Q: What surface of the target does this antibody cover? The target is a DUF7718 domain-containing protein from Chloroflexota, possibly a single domain of it, and the binder is an Fv.

Target: MKERGRILRFVVQLEVYLEDIWTPVTRYDNAHRFVHRDDIRPDGTQIKTPPMAFASNEDAFNFALRDLRVNYSFYIERYRQWKRI

Starting heavy and light chains: VH: EVQLQESGPSLVKPSQTLSLTCSVTGDSVSNGYWSWIRKFPGNKLEYMGYIKLFDRTNYHPSLKSRISITRDTSKNQHYLQLSSVTTEDTATYYCANDDLDYWGEGTLVTVSA VL: DIVLTQSPATLSVTPGDSVSLSCRASQSVENSLHWYQQKSHESPRLLIKYASTLESGIPSRFSGSGSGTDFTLSINSVETEDFGMYFCQQVYITPETFGGGTKLEIK

A model of the two together, with the target as the first chain:
Amino acid sequence: MKERGRILRFVVQLEVYLEDIWTPVTRYDNAHRFVHRDDIRPDGTQIKTPPMAFASNEDAFNFALRDLRVNYSFYIERYRQWKRI
Amino acid sequence: EVQLQESGPSLVKPSQTLSLTCSVTGDSVSNGYWSWIRKFPGNKLEYMGYIKLFDRTNYHPSLKSRISITRDTSKNQHYLQLSSVTTEDTATYYCANDDLDYWGEGTLVTVSA
Amino acid sequence: DIVLTQSPATLSVTPGDSVSLSCRASQSVENSLHWYQQKSHESPRLLIKYASTLESGIPSRFSGSGSGTDFTLSINSVETEDFGMYFCQQVYITPETFGGGTKLEIK
């Protein structure tokens, strides 16, 4: 990300250490102030959320960070459940 | 308003690489997602893949070994390359934006010996 | 891959009729289903996003409903410019897939 006191583009990714490698389990990115979350399944397919709109890229970025900080255990456990199925 | 235009050859021989260009006006290809879709004879549509922020890509699994989607921000273009084509790749190829609300006119590509 | 089955394959109607087009998914796609129109020699045109949200500039005679696996596009009082192909698309899980289409033609 290039920053001049403002966020233009971002990717925020949650990873879990599994089988000796850091594995992505969910990812946020923005497009034109819309935020997309992709939930990554073990087979590589991705569940895509509907886009969310924010008043600014900073608000979108902070939302993504807060969601992952608060809910990381849910996302990791869901990934582990998908892997056992 | 966003406008997209496909360009490239209309005839490609089997085993060659199909290369198409999408020229974009009214938006920057550095922002958002940029897609390629094709329509086969018989009206079957296939979402081939897209390029995302920071040049990350998602490809249809059946194409993953043969497809490359890239972009050039200085020219405001994005590109499709499909290697090792067969006659089954004959289709009308469209480029589109991330919401698929703006589509190019489409370009028919025939793969024939 | 999620298979979308559209029915009927062809629907012949007179202008003024009201019609419903069906799209059924092989597994739940929640509300992540879009509808497109494609007239002869044109590119696809987005009509409905996320099952029921009408795209800007699309006439209000078009509407969408459904969720999960069963979706319907409705056209109230078909006009002559509405004839053409209609496709559904799921955007829930990669790879995003399209239905086989329904042809709306004049009777």

A: It covers mostly strands, with a few loop residues. The heavy chain faces target R9 to V11 and the polar stretch from R27 to H32. The light chain runs along target T45 to K48 and reaches the loop at P50 and P51. Numbering is sequential along each chain, with no antibody scheme applied. All structures and outcomes here are computed predictions, not measurements.

Q: What does the first trial, heavy-chain F54->Y, do?

A: Predicted affinity is about the same, so the parent sequence, meaning the best design so far, stays. In CDR-H2, F54 lies against target R9, F10 and V11. Tyrosine keeps the V11 contact and hydrogen-bonds to the backbone of target M1, perhaps trading some packing for a polar bond of similar value.

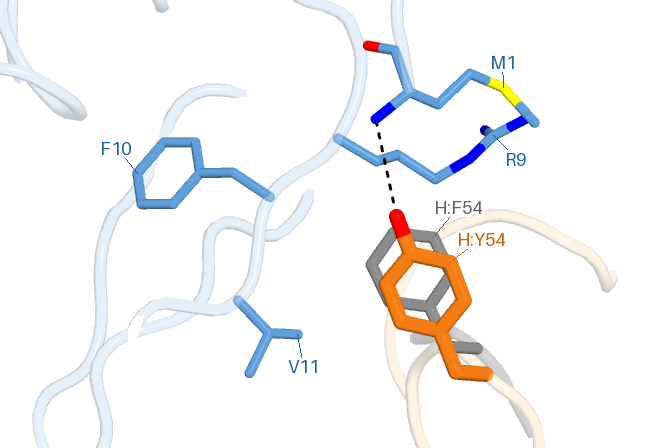
Heavy-chain F54->Y near target M1, R9, F10 and V11, with the old side chain gray, the new one orange and target residues blue. Only one of the repeated predictions is pictured each time, with dashes for its possible hydrogen bonds; a bond that most other predictions lack is treated as absent in the text.

Q: What about heavy-chain Y33->K with light-chain Y50->L?

A: The modelled interaction gets much weaker, and both edits are dropped. Heavy-chain Y33, in CDR-H1, rests against target D29 and hydrogen-bonds to it, while light-chain Y50, in CDR-L2, covers target P50 and P51. The variant has no reliable placement, so its contacts are unknown. Two aromatic rings go at once, and either change could be responsible.

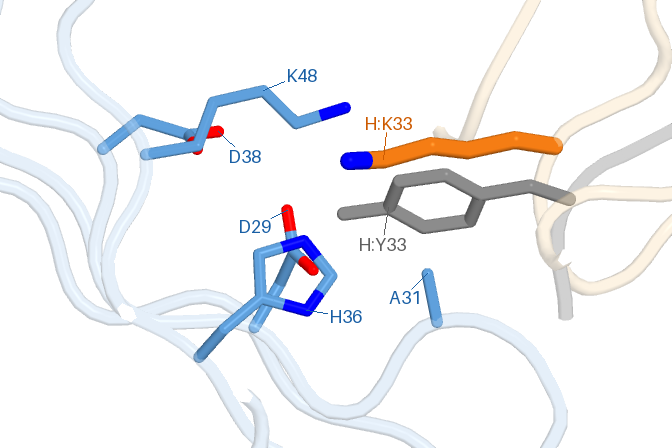
Heavy-chain Y33->K with target D29, H36, D38 and K48.

Q: And heavy-chain L53->V and R56->K, together with light-chain Y50->F?

A: Predicted affinity hardly moves, and the parent sequence stands. Heavy-chain L53 touches target R9, D29 and N30, and the shorter valine reaches only R9 and D29. Heavy-chain R56 has a salt bridge to target D29 but sits near the like charge of R27. Lysine there makes no lasting contact, and heavy-chain K52 pairs with D29 instead, which may compensate. Light-chain F50 still covers both target prolines, suggesting that the hydroxyl is dispensable.

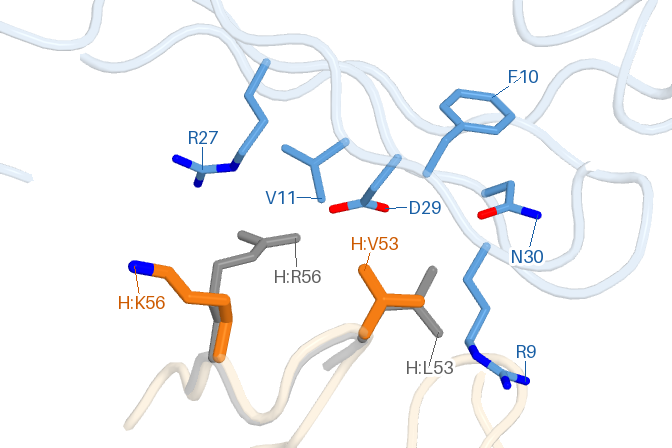
Heavy-chain L53->V and R56->K near target R9, R27, D29 and N30.

Q: How do heavy-chain Y33->H and L53->I fare with light-chain Y50->F?

A: The modelled interaction is essentially unchanged, and none of them is kept. Histidine gives up the tyrosine's hydrogen bond to target D29 and only grazes D29 and H36. Isoleucine stays against target R9 and D29, exchanging N30 for V11, and phenylalanine again sits on the prolines. The original bond from heavy-chain Y33 therefore seems not to be essential.

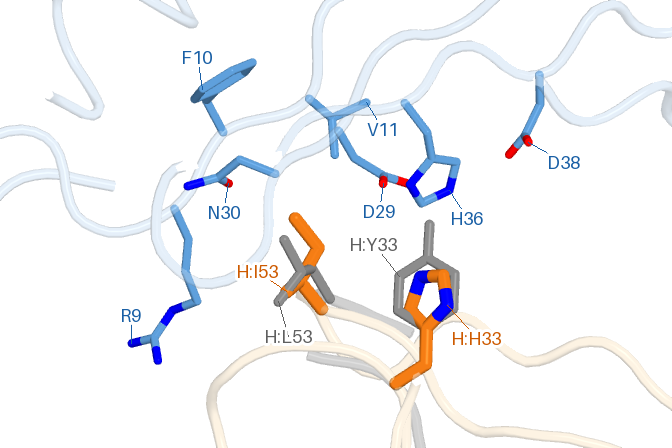
Heavy-chain L53->I and Y33->H near target R9, V11, D29, N30 and H36.

Q: What happens with heavy-chain N31->D?

A: There is no real change in predicted affinity, so asparagine stays. This CDR-H1 residue hydrogen-bonds to target R9 and leans on H32. An aspartate could in principle pair with the arginine, but it only brushes both residues. Putting an opposite charge nearby does not guarantee a salt bridge.

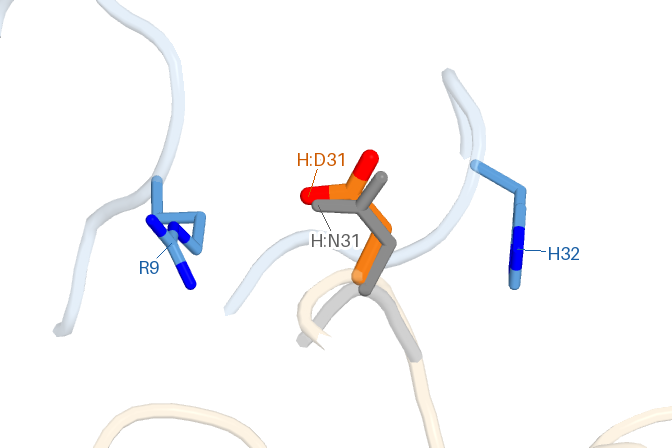
Heavy-chain N31->D beside target R9 and H32.

Q: What does light-chain Y50->S give?

A: Predicted affinity decreases sharply, and the edit is discarded. The tyrosine lies on target P50 and P51, and with serine the complex has no dependable arrangement. Aromatic faces stack well on proline rings. Since the phenylalanine variants hold up and serine alone does not, the ring is probably what matters.

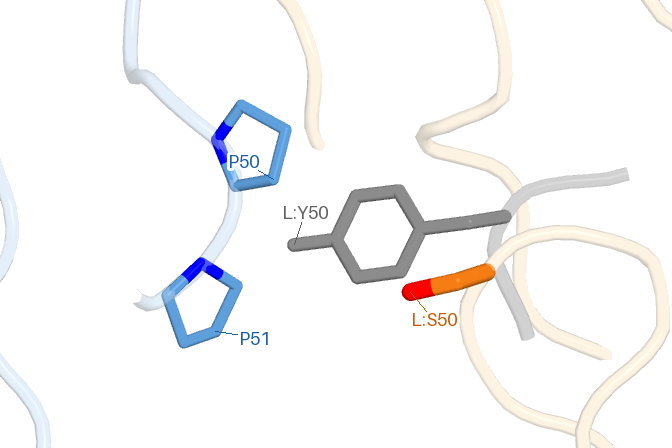
Light-chain Y50->S beside target P50 and P51.

Q: How about heavy-chain K52->R?

A: It leaves predicted affinity roughly level and is not adopted. In CDR-H2, K52 sits near the positive charge of target R27. Arginine packs against R27 but keeps that like-charge pairing. Elsewhere, heavy-chain R56 loses its salt bridge to target D29 and light-chain I93 picks up target R41, so gains and losses may cancel.

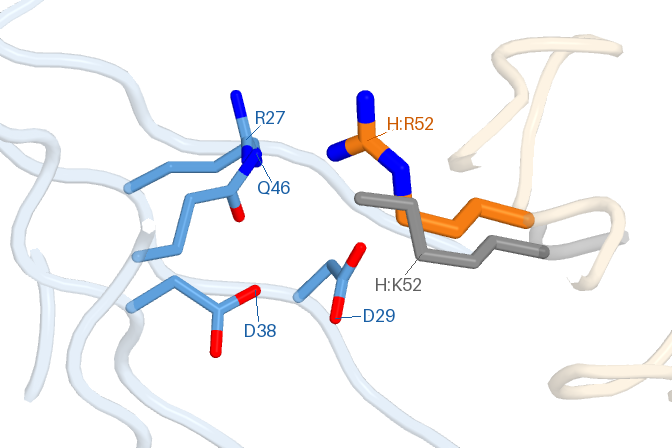
Heavy-chain K52->R with target R27, D29, D38 and Q46.

Q: What is the effect of light-chain Y92->D?

A: The modelled interaction becomes far weaker, so tyrosine stays. This CDR-L3 residue packs against target I47 and makes a backbone-to-backbone hydrogen bond with K48. No trustworthy structure emerges with aspartate. The backbone bond needs no particular side chain, so the likely cost is replacing a broad ring with a small charged group beside a hydrophobic isoleucine.

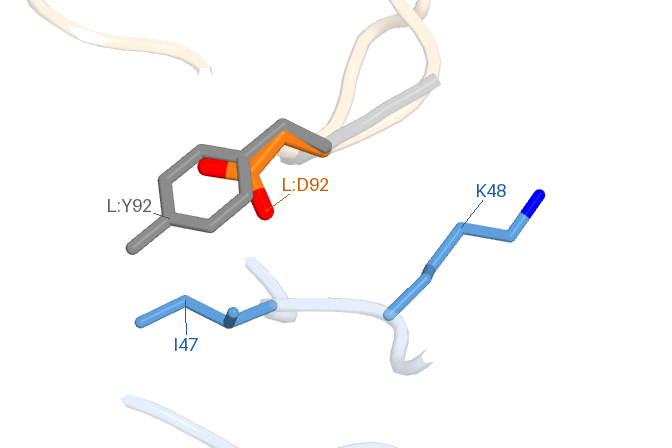
Light-chain Y92->D, laid onto the earlier design's pose, beside target I47 and K48.

Q: And light-chain I93->L with E96->F?

A: Predicted affinity increases, and both CDR-L3 edits enter the parent sequence. I93 touches target T45 and I47, and leucine adds Q46. E96 has a salt bridge to target K48, whereas phenylalanine packs against that lysine, whose long hydrocarbon stem suits a ring. Heavy-chain Y33 also shifts its packing from target D29 to K48, and heavy-chain K52 gains a salt bridge to D29. Fuller packing along the strand may outweigh the lost charge pair, though neither edit can be credited alone.

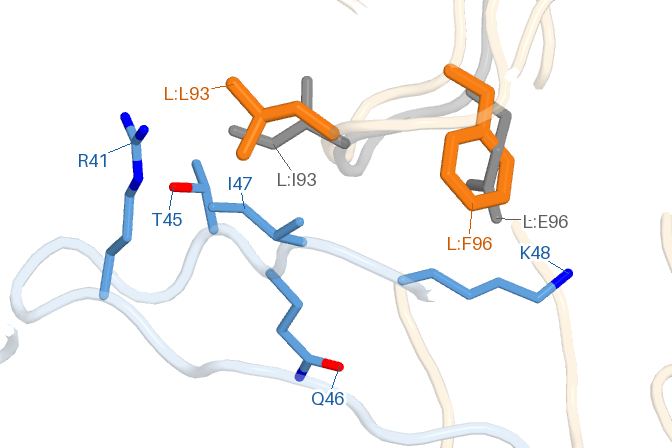
Light-chain I93->L and E96->F along target T45, Q46, I47 and K48.

Q: What comes of heavy-chain Y50->V with light-chain S32->W and L93->W?

A: A large decrease in predicted affinity follows, and the parent sequence is retained. Before the edits, heavy-chain Y50 only skims target Q46, light-chain S32 skims K48 and P50, and light-chain L93 fits along T45 to I47. The variant cannot be placed with confidence. Two tryptophans may crowd this edge, or the lost tyrosine may support the antibody's own loops, but the contacts do not settle it.

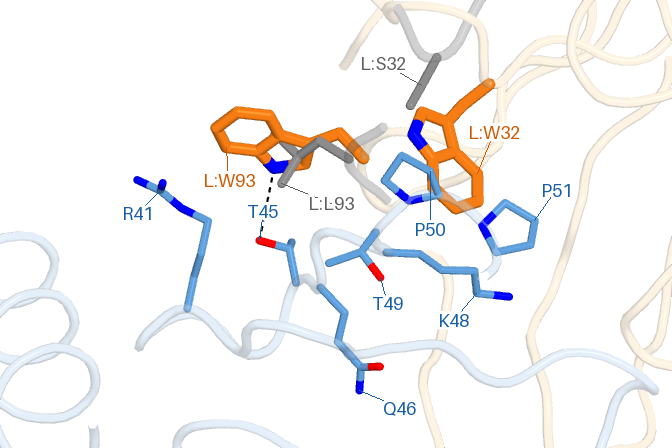
Light-chain L93->W and S32->W near target T45, Q46, K48 and P50.

Q: What about heavy-chain S30->W and Y33->K with light-chain Y50->M?

A: The modelled interaction is much weaker, and nothing carries forward. In the parent sequence, heavy-chain S30 hydrogen-bonds to target R9, heavy-chain Y33 lies against K48, and light-chain Y50 covers the prolines. The new contacts are uncertain. A lysine beside target K48 could be repelled, but losing the ring over the prolines or adding a bulky tryptophan could also explain the result.

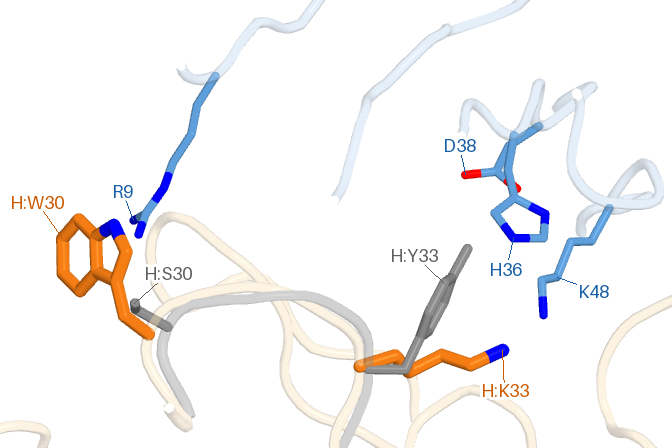
Heavy-chain Y33->K and S30->W, laid onto the earlier design's pose, near target R9, H36, D38 and K48.

Q: How do heavy-chain N31->W, K52->Y and R56->L turn out?

A: Predicted affinity decreases steeply, so all three are set aside. In the parent sequence, N31 engages target R9 and H32, K52 forms salt bridges with D29 and D38, and R56 lies against R27. The variant yields no credible binding geometry. Removing both positive charges eases any repulsion from target R27 but may leave the aspartates without partners. The tryptophan's bulk is another possible cause.

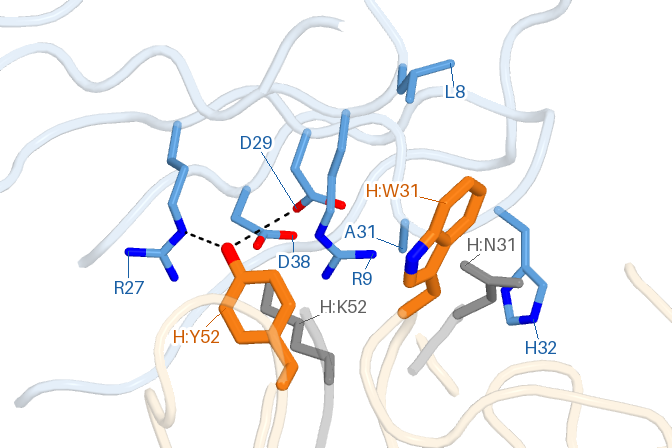
Heavy-chain K52->Y and N31->W near target R9, R27, D29, H32 and D38.

Q: And heavy-chain N31->M, K52->R and L53->N?

A: The modelled interaction gets stronger, and this becomes the parent sequence. Methionine gives up the hydrogen bond to target R9 but packs against L8, R9 and H32. Arginine keeps the salt bridge to target D29, loses the one to D38, and is no longer close to R27. Heavy-chain L53 by now touches only target R9. Asparagine preserves that contact and hydrogen-bonds to both the side chain and backbone of N30, which plausibly suits this polar stretch. The gain belongs to the set, since K52->R alone makes little difference in the earlier background.

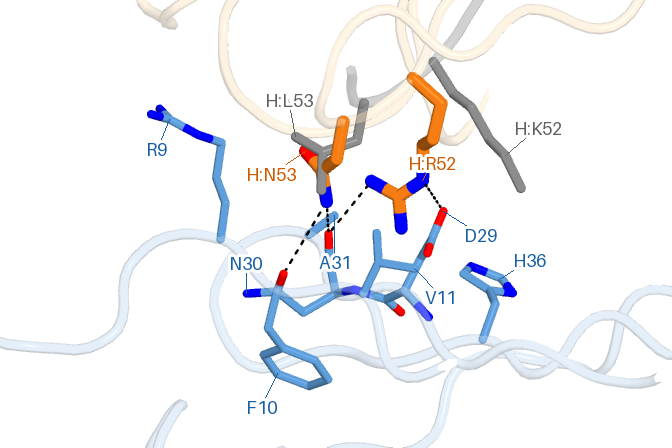
Heavy-chain K52->R and L53->N near target R9, D29, N30 and H36.

Q: What does heavy-chain N53->D do alongside F54->L?

A: Predicted affinity decreases greatly, and the parent sequence holds. Aspartate gains a salt bridge to target R9, but loses the hydrogen bonds to N30 and sits near the negative D29. Leucine keeps no stable contact where phenylalanine covers target R9, F10 and V11. Nearby, heavy-chain S30 loses its bond to target R9, and heavy-chain R52 comes close to R27. Repulsion and lost packing may both contribute.

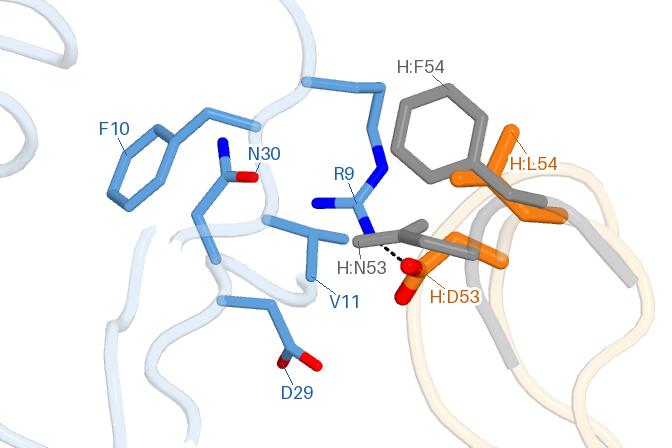
Heavy-chain N53->D and F54->L near target R9, F10, V11, D29 and N30.

Q: What happens with heavy-chain Y33->E?

A: Predicted affinity increases, and the edit is kept. Where tyrosine packs against target K48, glutamate forms a salt bridge with it, and heavy-chain N53 gains a hydrogen bond to target D29. The lysine has a charged partner again while light-chain F96 still lies against it. That likely explains the gain, and it fits the poor showing of both variants with lysine at heavy-chain position 33, although those carry other edits.

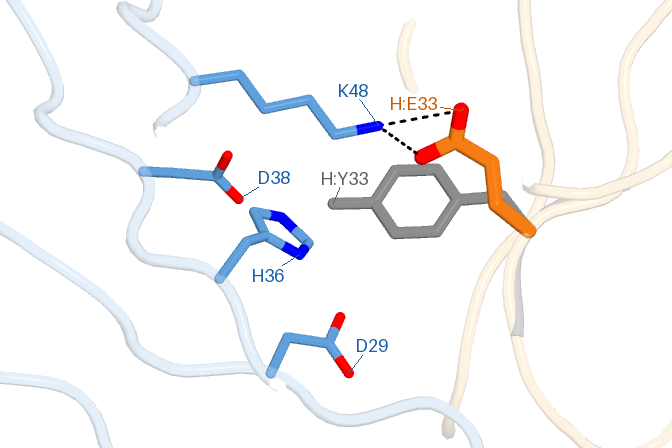
Heavy-chain Y33->E with target D29, H36, D38 and K48.

Q: Which design is best overall?

A: The one from that trial, with heavy-chain N31->M, Y33->E, K52->R and L53->N plus light-chain I93->L and E96->F. Its modelled interaction is far stronger than the starting design's, and its interface is predicted with confidence.

Final heavy and light chains: VH: EVQLQESGPSLVKPSQTLSLTCSVTGDSVSMGEWSWIRKFPGNKLEYMGYIRNFDRTNYHPSLKSRISITRDTSKNQHYLQLSSVTTEDTATYYCANDDLDYWGEGTLVTVSA VL: DIVLTQSPATLSVTPGDSVSLSCRASQSVENSLHWYQQKSHESPRLLIKYASTLESGIPSRFSGSGSGTDFTLSINSVETEDFGMYFCQQVYLTPFTFGGGTKLEIK

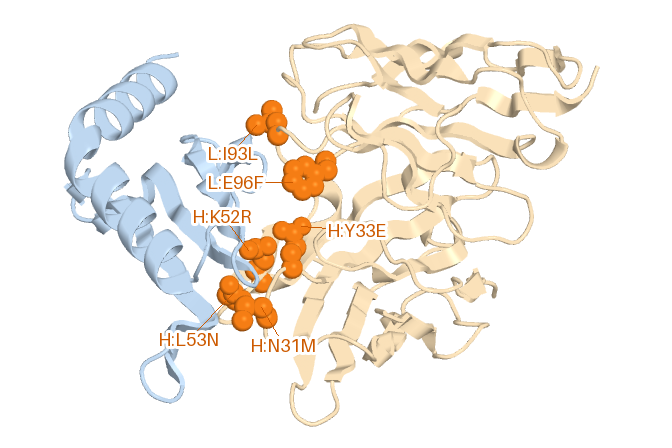
The whole final complex, with the target pale blue, the binder pale orange and side chains that differ from the start as orange spheres.

Q: So what does this target want from a binder?

A: The predictions favor aromatic rings at light-chain 50, over target P50 and P51, and at light-chain 92, against I47. Light-chain Y92 and T94 hold the target strand through backbone hydrogen bonds, with leucine between them adding packing. Target K48 is best served by both a ring at light-chain 96 and an acid at heavy-chain 33.

Around target D29 and D38, they favor positive side chains at heavy-chain 52 and 56, despite the nearby R27, and a neutral amide at heavy-chain 53 that bonds to D29 and N30. An aromatic at heavy-chain 54 covers target R9 to V11, while methionine at heavy-chain 31 lies against R9 and H32.

The clearest things to avoid are serine at light-chain 50 and aspartate at light-chain 92. On the less certain evidence of combined edits, the predictions also disfavor lysine at heavy-chain 33, aspartate at 53 with leucine at 54, removing both positive charges from CDR-H2, and adding tryptophans at heavy-chain 30 or 31 or light-chain 32 or 93.